Designing a minibinder for cytidine deaminase

The target is cytidine deaminase from Bacillota: MDALLETAKVYRLRAYAPYSGFKVGAAVLTASGRLYGGCNVENASHPAGRCAEQTAVQKAVSEGETELLAVAALADGTGVCLPCGVCRQVLGEFNPDMWVVMANLSGAVEVVRLSELMPRPFRMRQDANRPGEG

The starting minibinder is: DNEYELLFDFLKRIFKNKFDEEFVEKMVDYFAEFFEQNNGKVSYEEAKKELIKYLKDNDKDKKISDKEIDRIVRLILIFLGKQ

Predicted structure:
Amino acid sequence: MDALLETAKVYRLRAYAPYSGFKVGAAVLTASGRLYGGCNVENASHPAGRCAEQTAVQKAVSEGETELLAVAALADGTGVCLPCGVCRQVLGEFNPDMWVVMANLSGAVEVVRLSELMPRPFRMRQDANRPGEG
Amino acid sequence: DNEYELLFDFLKRIFKNKFDEEFVEKMVDYFAEFFEQNNGKVSYEEAKKELIKYLKDNDKDKKISDKEIDRIVRLILIFLGKQ
Repeated sequence: MDALLETAKVYRLRAYAPYSGFKVGAAVLTASGRLYGGCNVENASHPAGRCAEQTAVQKAVSEGETELLAVAALADGTGVCLPCGVCRQVLGEFNPDMWVVMANLSGAVEVVRLSELMPRPFRMRQDANRPGEG
Repeated sequence: DNEYELLFDFLKRIFKNKFDEEFVEKMVDYFAEFFEQNNGKVSYEEAKKELIKYLKDNDKDKKISDKEIDRIVRLILIFLGKQ
């Protein structure tokens, strides 16, 4: 656990958050036993911003690793850092039942399954969700 | 507690076709105690040596590759290790 959270803590320091000042770090654990860190990267056009979890996932995938076991997210606050809805969807693409470790800088930690945070994620259905096929 | 549960879940999932659940549980119990006795400060090489010994003692060393040993050692260090 310490290595996962420490990776998230280190990457939090690298966040680009000039608009909100809210810095988040994340770490993704892959099935090979490797850790990939990420931080939030804000943008003046808010839809172009990326959450810490997404940047960590994109790094892991860019290194050829798609089997994700767990993600940790860490930020300053009185409660733990919950992934936003977009990040939940990004994570669920790879493993809808991964472990999500949510923490703060004061030592609070909560561990849940991704399915508890987003039990019915959006999925592309091949036959029922295609407009113009029926 | 969380560390134990996560490590057990990951090893069970990864090795379900090679190790039964009871063996994975006993292995996690063994390494939890081994790390506790060393204050969570176990090097990669120390953990690897201990894992190979544990697998040989349980007639499991011939069923697992060097790559799979590396995966187990990395996961054990991540969840049981202390910085």

Nothing here is measured; all structures and outcomes are predictions.

Does the binder change R13->N compromise predicted binding relative to the starting design? No, it roughly matches it. R13, in the binder's first helix, forms a salt bridge with target E67, while asparagine finds no steady partner. That bridge therefore seems dispensable. The starting sequence remains the working design, the best so far and the basis for the next trial.

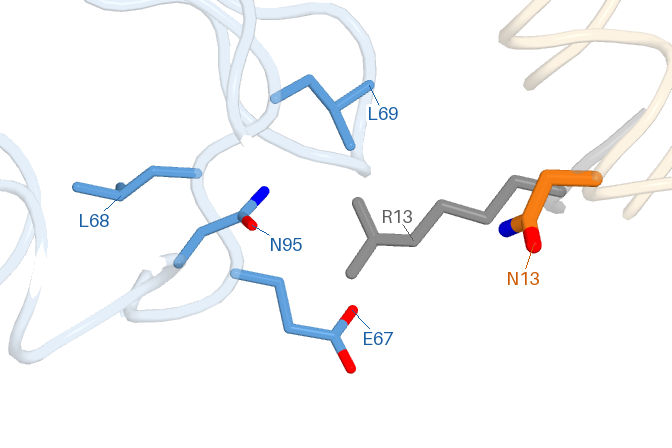
R13->N is shown with the old side chain in gray, the new one in orange, and target E67, L68, L69 and N95 in blue. Dashes in these pictures mark polar contacts in a single prediction; the text goes by what most predictions agree on, which may be fewer bonds.

If the binder carried R74->Y/F79->L, would its predicted binding get stronger? No, it would weaken instead. In the binder's fourth helix, R74 lies against target G33, near the like charge of target R34, and F79 rests on target L29. The variant cannot be placed reliably on the target, so neither change can be singled out, and both are dropped.

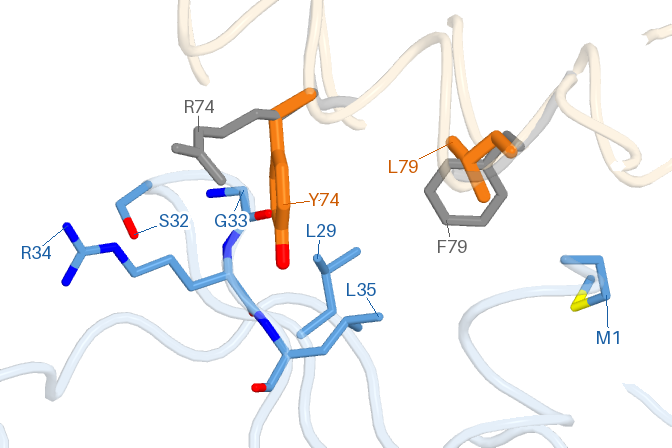
R74->Y/F79->L is laid onto the earlier pose beside target L29, G33 and R34.

True or false: D9->L is predicted to make the design a weaker binder. True, it becomes weaker. Binder D9 makes a hydrogen bond to target W99 and a salt bridge with target R113. A leucine side chain can make neither, which probably explains the decline, although the variant's position is uncertain. D9 stays.

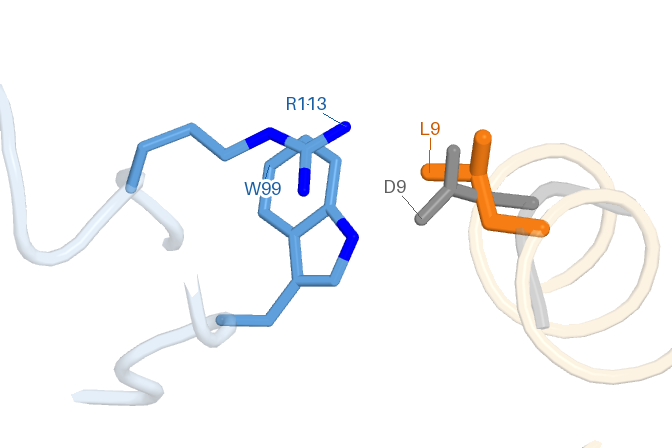
D9->L is overlaid on the earlier pose with target W99 and R113.

Does E3->V/K82->Y compromise modelled binding relative to the working design? Yes, it does. Binder E3 sits against target M1, and K82, in the binder's tail, only grazes target D2. No dependable arrangement emerges with the two more hydrophobic residues, so the cause is unresolved and the pair is set aside.

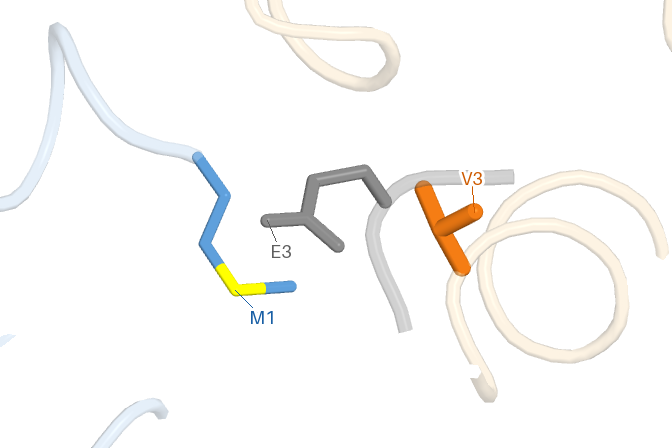
E3->V is shown next to target M1.

Would L75->K strengthen the computed binding? No, it would weaken it. L75, in the binder's fourth helix, meets target L29, one leucine against another. The variant has no clear placement, but burying a charge against that nonpolar surface is likely to be costly. L75 is retained.

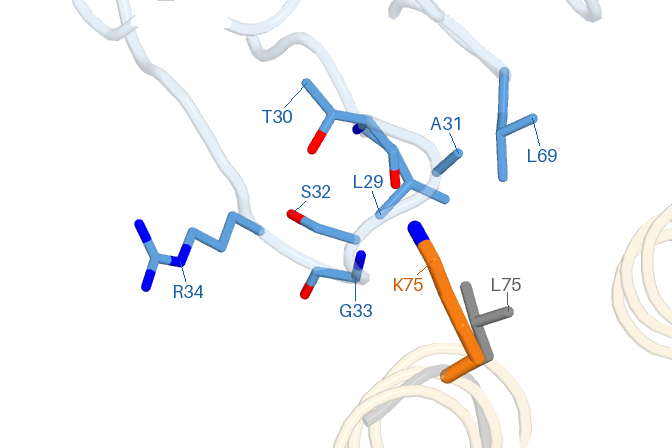
L75->K is superimposed on the earlier pose near target L29, G33 and L69.

True or false: E3->M/F10->Y/I78->W weakens predicted binding. True, it weakens. Beforehand, binder E3 touches target M1, F10 nestles among target L29, L69 and W99, and I78 meets target L35 while sharing a backbone hydrogen bond with target M1. An added hydroxyl at position 10 or a bulky ring at 78 may fit poorly, but the new complex is too uncertain to tell. None of the changes is kept.

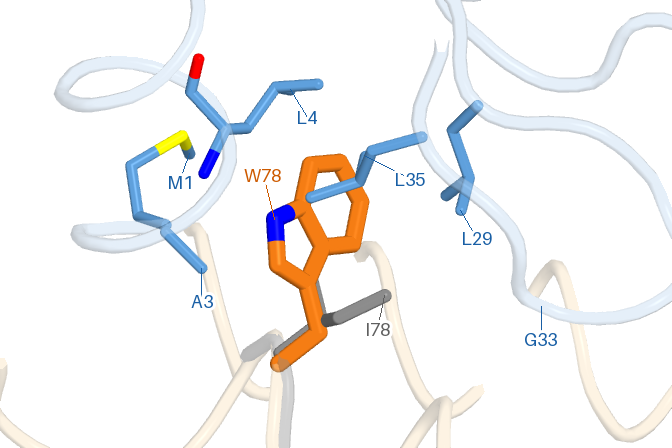
I78->W is laid onto the earlier pose among target M1, L4, L29 and L35.

Does K82->Y/Q83->M compromise expected binding? Yes, it compromises it. Both original tail residues merely brush target D2, and the variant cannot be positioned with confidence. Such faint contacts do not explain the loss. The tail stays as it is.

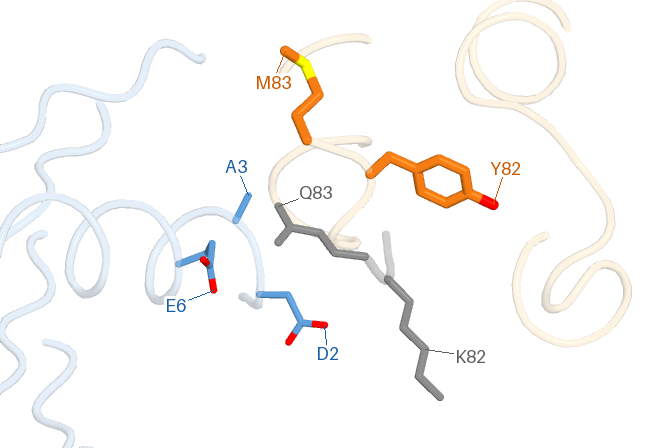
K82->Y/Q83->M is overlaid on the earlier pose beside target D2, A3 and E6.

If the binder carried D1->S/N2->I/F10->I, would its predicted binding get stronger? Yes, much stronger. Binder position 1 has no steady contact before or after. I2 lies on target V111 as N2 does, but offers that valine a nonpolar partner. I10 keeps target L69 and W99 and gives up L29. Elsewhere, binder I14 reaches target L69, L75 reaches target G33, and F79 gains a backbone hydrogen bond with target M1. A smaller residue at 10 may let both helices settle closer, though no single change can take the credit. All three enter the working design.

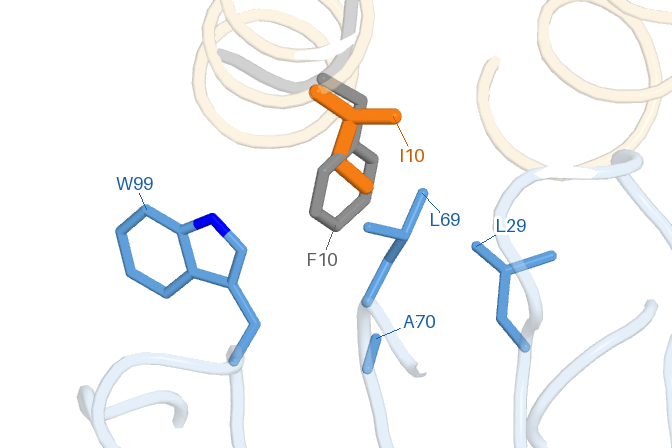
F10->I is shown with target L29, L69, A70 and W99.

True or false: I2->L/R13->M/I14->W lowers computed affinity. True, and by a wide margin. In the working design, I2 contacts target V111, I14 contacts target L69, and R13 now pairs with target D97 while lying near the positive target R113. The variant finds no convincing fit. Tryptophan may be too large at 14, but its effect is not isolated. All three changes are discarded.

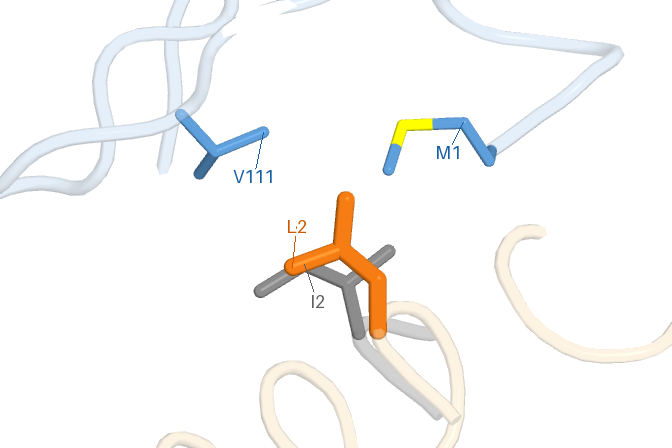
I2->L is shown beside target M1 and V111.

Does R71->K compromise predicted binding? No, it about matches the working design. In the binder's fourth helix, either side chain lies along target A31 and S32, but lysine lacks arginine's hydrogen bond to the A31 backbone. That bond appears to add little when packing and positive charge are preserved. R71 stays.

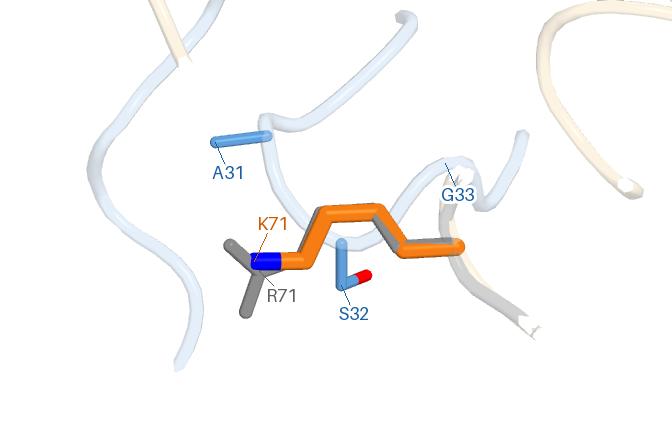
R71->K is shown against target A31, S32 and G33.

Would L6->Y/R74->S make modelled binding stronger? No, it would make it far weaker. Binder L6 fits against target W99 and V111, while R74 touches target G33 and now donates a hydrogen bond to the backbone of target S32. Tyrosine could crowd the first site and serine could fall short of the second, but there is no trustworthy structure to confirm either idea. The pair is dropped.

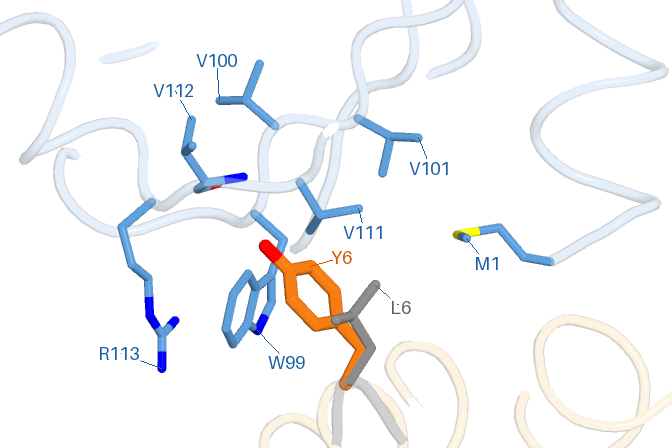
L6->Y is superimposed on the earlier pose near target M1, W99, V101 and V111.

True or false: F79->H is expected to make a weaker binder. True, a much weaker one. Binder F79 covers target L29 and shares a backbone hydrogen bond with target M1. With histidine, the binder's placement becomes doubtful, plausibly because a polar ring is a poor partner for leucine. F79 remains.

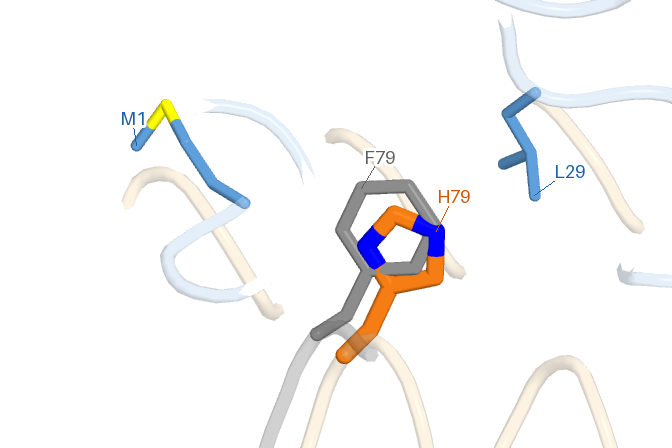
F79->H is shown with target M1 and L29.

Does L6->M compromise predicted binding? No, it is an improvement. Binder M6 keeps leucine's contacts with target W99 and V111 and also reaches target M1, while binder E5 comes to rest on target W99. The longer, flexible side chain probably follows this nonpolar surface more closely. M6 joins the working design.

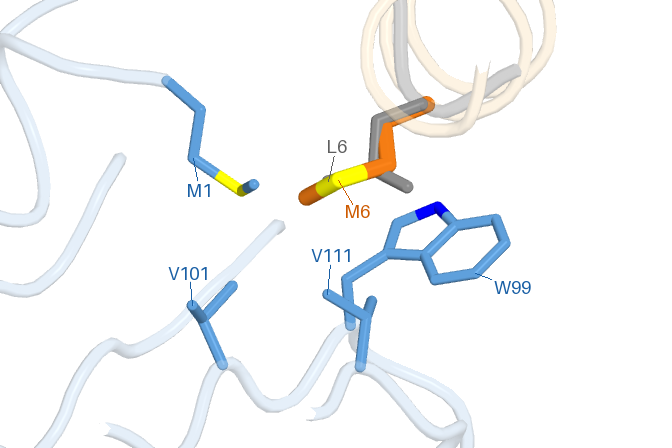
L6->M is shown among target M1, W99, V101 and V111.

If the binder carried E5->D/R71->E/F79->Y, would its computed binding get stronger? No, it would weaken sharply. The shorter D5 hardly reaches target W99. E71 keeps target S32 but loses both packing and hydrogen bonding to target A31, whose backbone oxygen would find no donor in a carboxylate. Y79 stays on target L29 but loses the backbone bond to target M1. Binder M6, I10 and I14 also part from target M1, W99 and L69, respectively. The whole interface seems to loosen, with no one change clearly responsible, and none is kept.

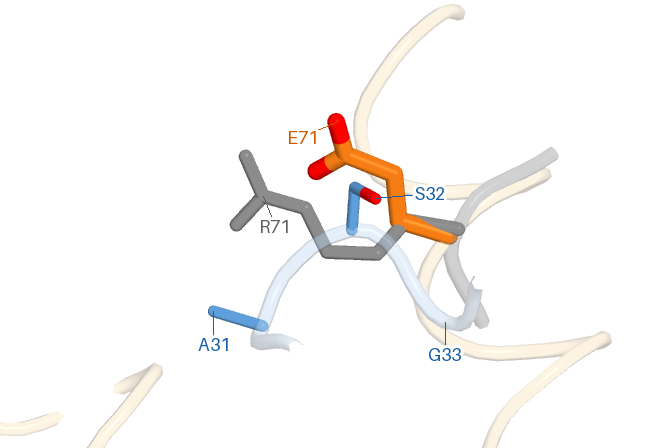
R71->E is shown beside target A31, S32 and G33.

True or false: I14->V/I78->V weakens predicted binding. False, it becomes stronger. Binder V14 touches target A31 and L69, as I14 does by this stage. V78 preserves the backbone bond to target M1 and the contact with target L35, and adds target L29. Valine keeps isoleucine's branched, nonpolar character with one less carbon, which may allow a snugger fit. The changes are carried forward together, their separate effects unknown.

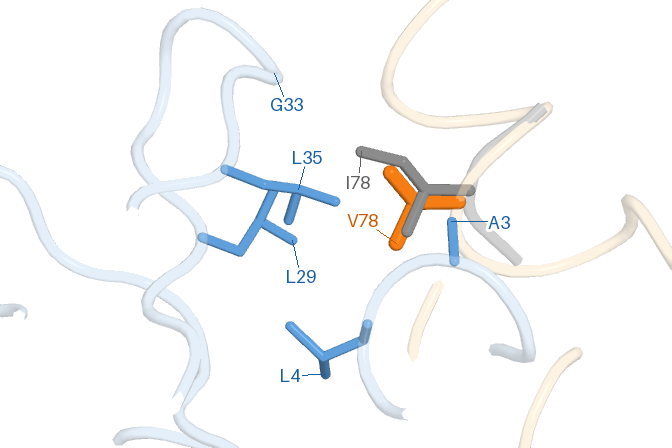
I78->V is shown with target L4, L29, G33 and L35.

Does R74->M/F79->I compromise modelled binding? No, it comes out about level. Binder M74 still meets target G33 but loses the hydrogen bond to target S32 and the contact with target R34. I79 keeps the backbone bond to target M1 but leaves target L29. Removing the repulsion between binder R74 and target R34 may offset these losses. The working design is unchanged.

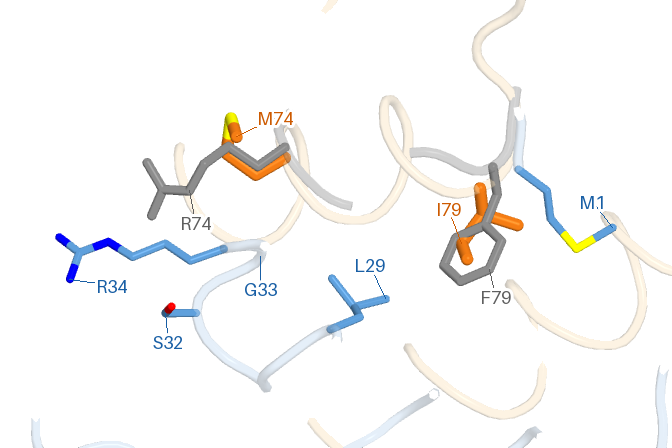
R74->M/F79->I is shown near target M1, L29, S32, G33 and R34.

Would I10->Y strengthen predicted binding? No, it would weaken it greatly. Tyrosine keeps the contacts with target L69 and W99 and even forms hydrogen bonds to their backbones. However, binder E5 and D9 lose their packing against target W99, and M6 loses target V111. The large ring probably displaces the first helix, costing more than the new bonds return. I10 stays.

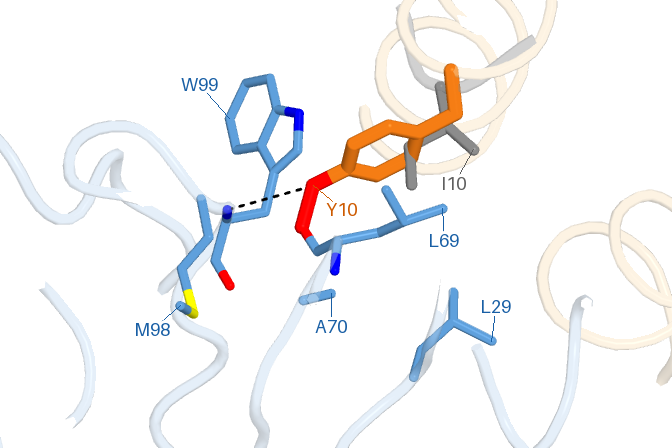
I10->Y is shown among target L29, L69, A70 and W99.

True or false: V14->L lowers expected affinity. False; it barely shifts. Leucine in the binder holds on to target L69 but not target A31, suggesting some tolerance here for aliphatic residues of modest size. V14 is retained.

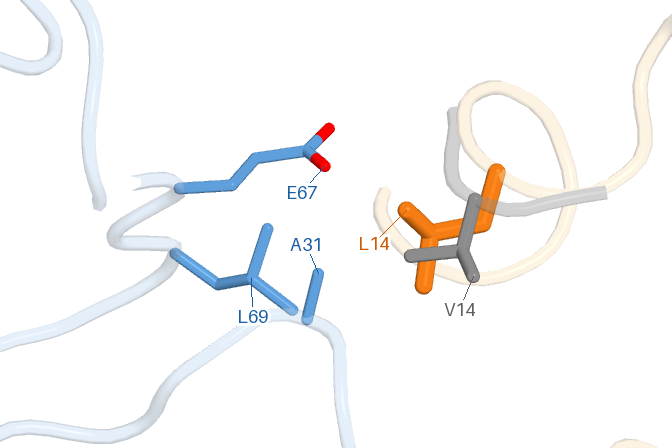
V14->L is shown beside target A31, E67 and L69.

Does V14->L/Y54->F compromise predicted binding? No, it roughly matches the working design. L14 again keeps target L69 and loses A31, while position 54, in the binder's third helix, has no lasting target contact with either ring. Binder R13 gains a salt bridge with target D97 but also approaches the positive target R113, effects that may cancel. Neither change is adopted.

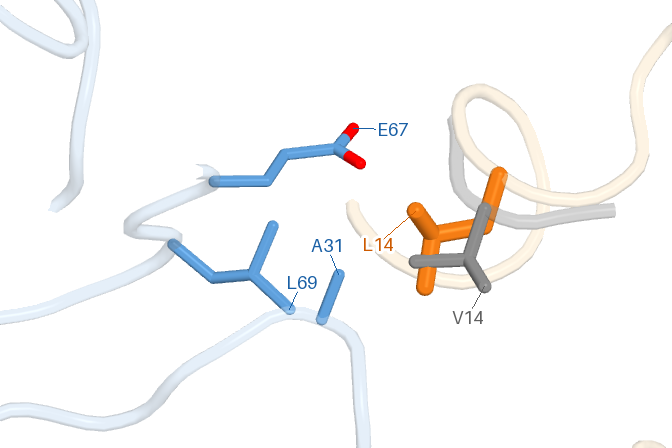
V14->L, here made together with Y54->F, is shown with target A31, E67 and L69.

The best design overall carries D1->S/N2->I/L6->M/F10->I/I14->V/I78->V. It is predicted to bind far better than the start, with a confidently modelled interface, and its sequence is: SIEYEMLFDILKRVFKNKFDEEFVEKMVDYFAEFFEQNNGKVSYEEAKKELIKYLKDNDKDKKISDKEIDRIVRLILVFLGKQ

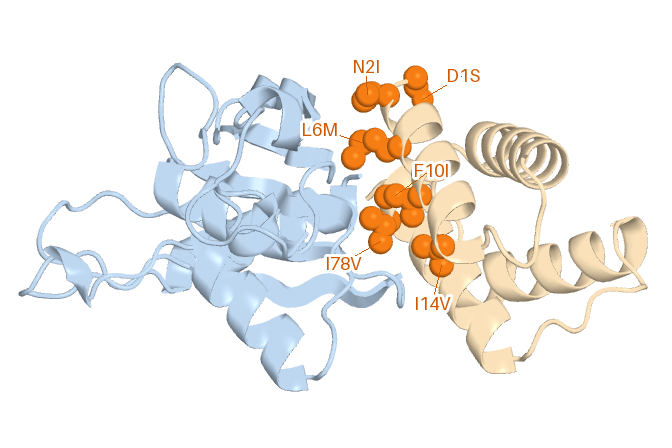
The whole complex shows the target in pale blue and the binder in pale orange, with side chains that differ from the start as orange spheres.

The predictions favor a binder that presents compact or flexible nonpolar side chains from two helices. On the first helix, that means isoleucine at 2 against target V111, methionine at 6 against target W99 and V111, isoleucine at 10 against target L69 and W99, and valine or leucine at 14 against target L69. Beside them, aspartate at 9 supplies polar links to target W99 and R113.

On the fourth helix, they favor leucine at 75, valine at 78 and a hydrophobic residue such as phenylalanine at 79. These cover target L29 and L35, while the backbones of 78 and 79 bond to target M1. Arginine or lysine suits position 71, alongside target A31 and S32, whereas a salt bridge from position 13 appears optional.

The clearest things to avoid in the binder are leucine in place of D9, tyrosine at 10, lysine at 75 and histidine at 79. Large aromatic residues at 6, 14 and 78, and a more hydrophobic tail, also look unfavorable, though they appear only in combined changes. In these predictions, a close nonpolar fit seems to count for more than extra bulk or added hydrogen bonds.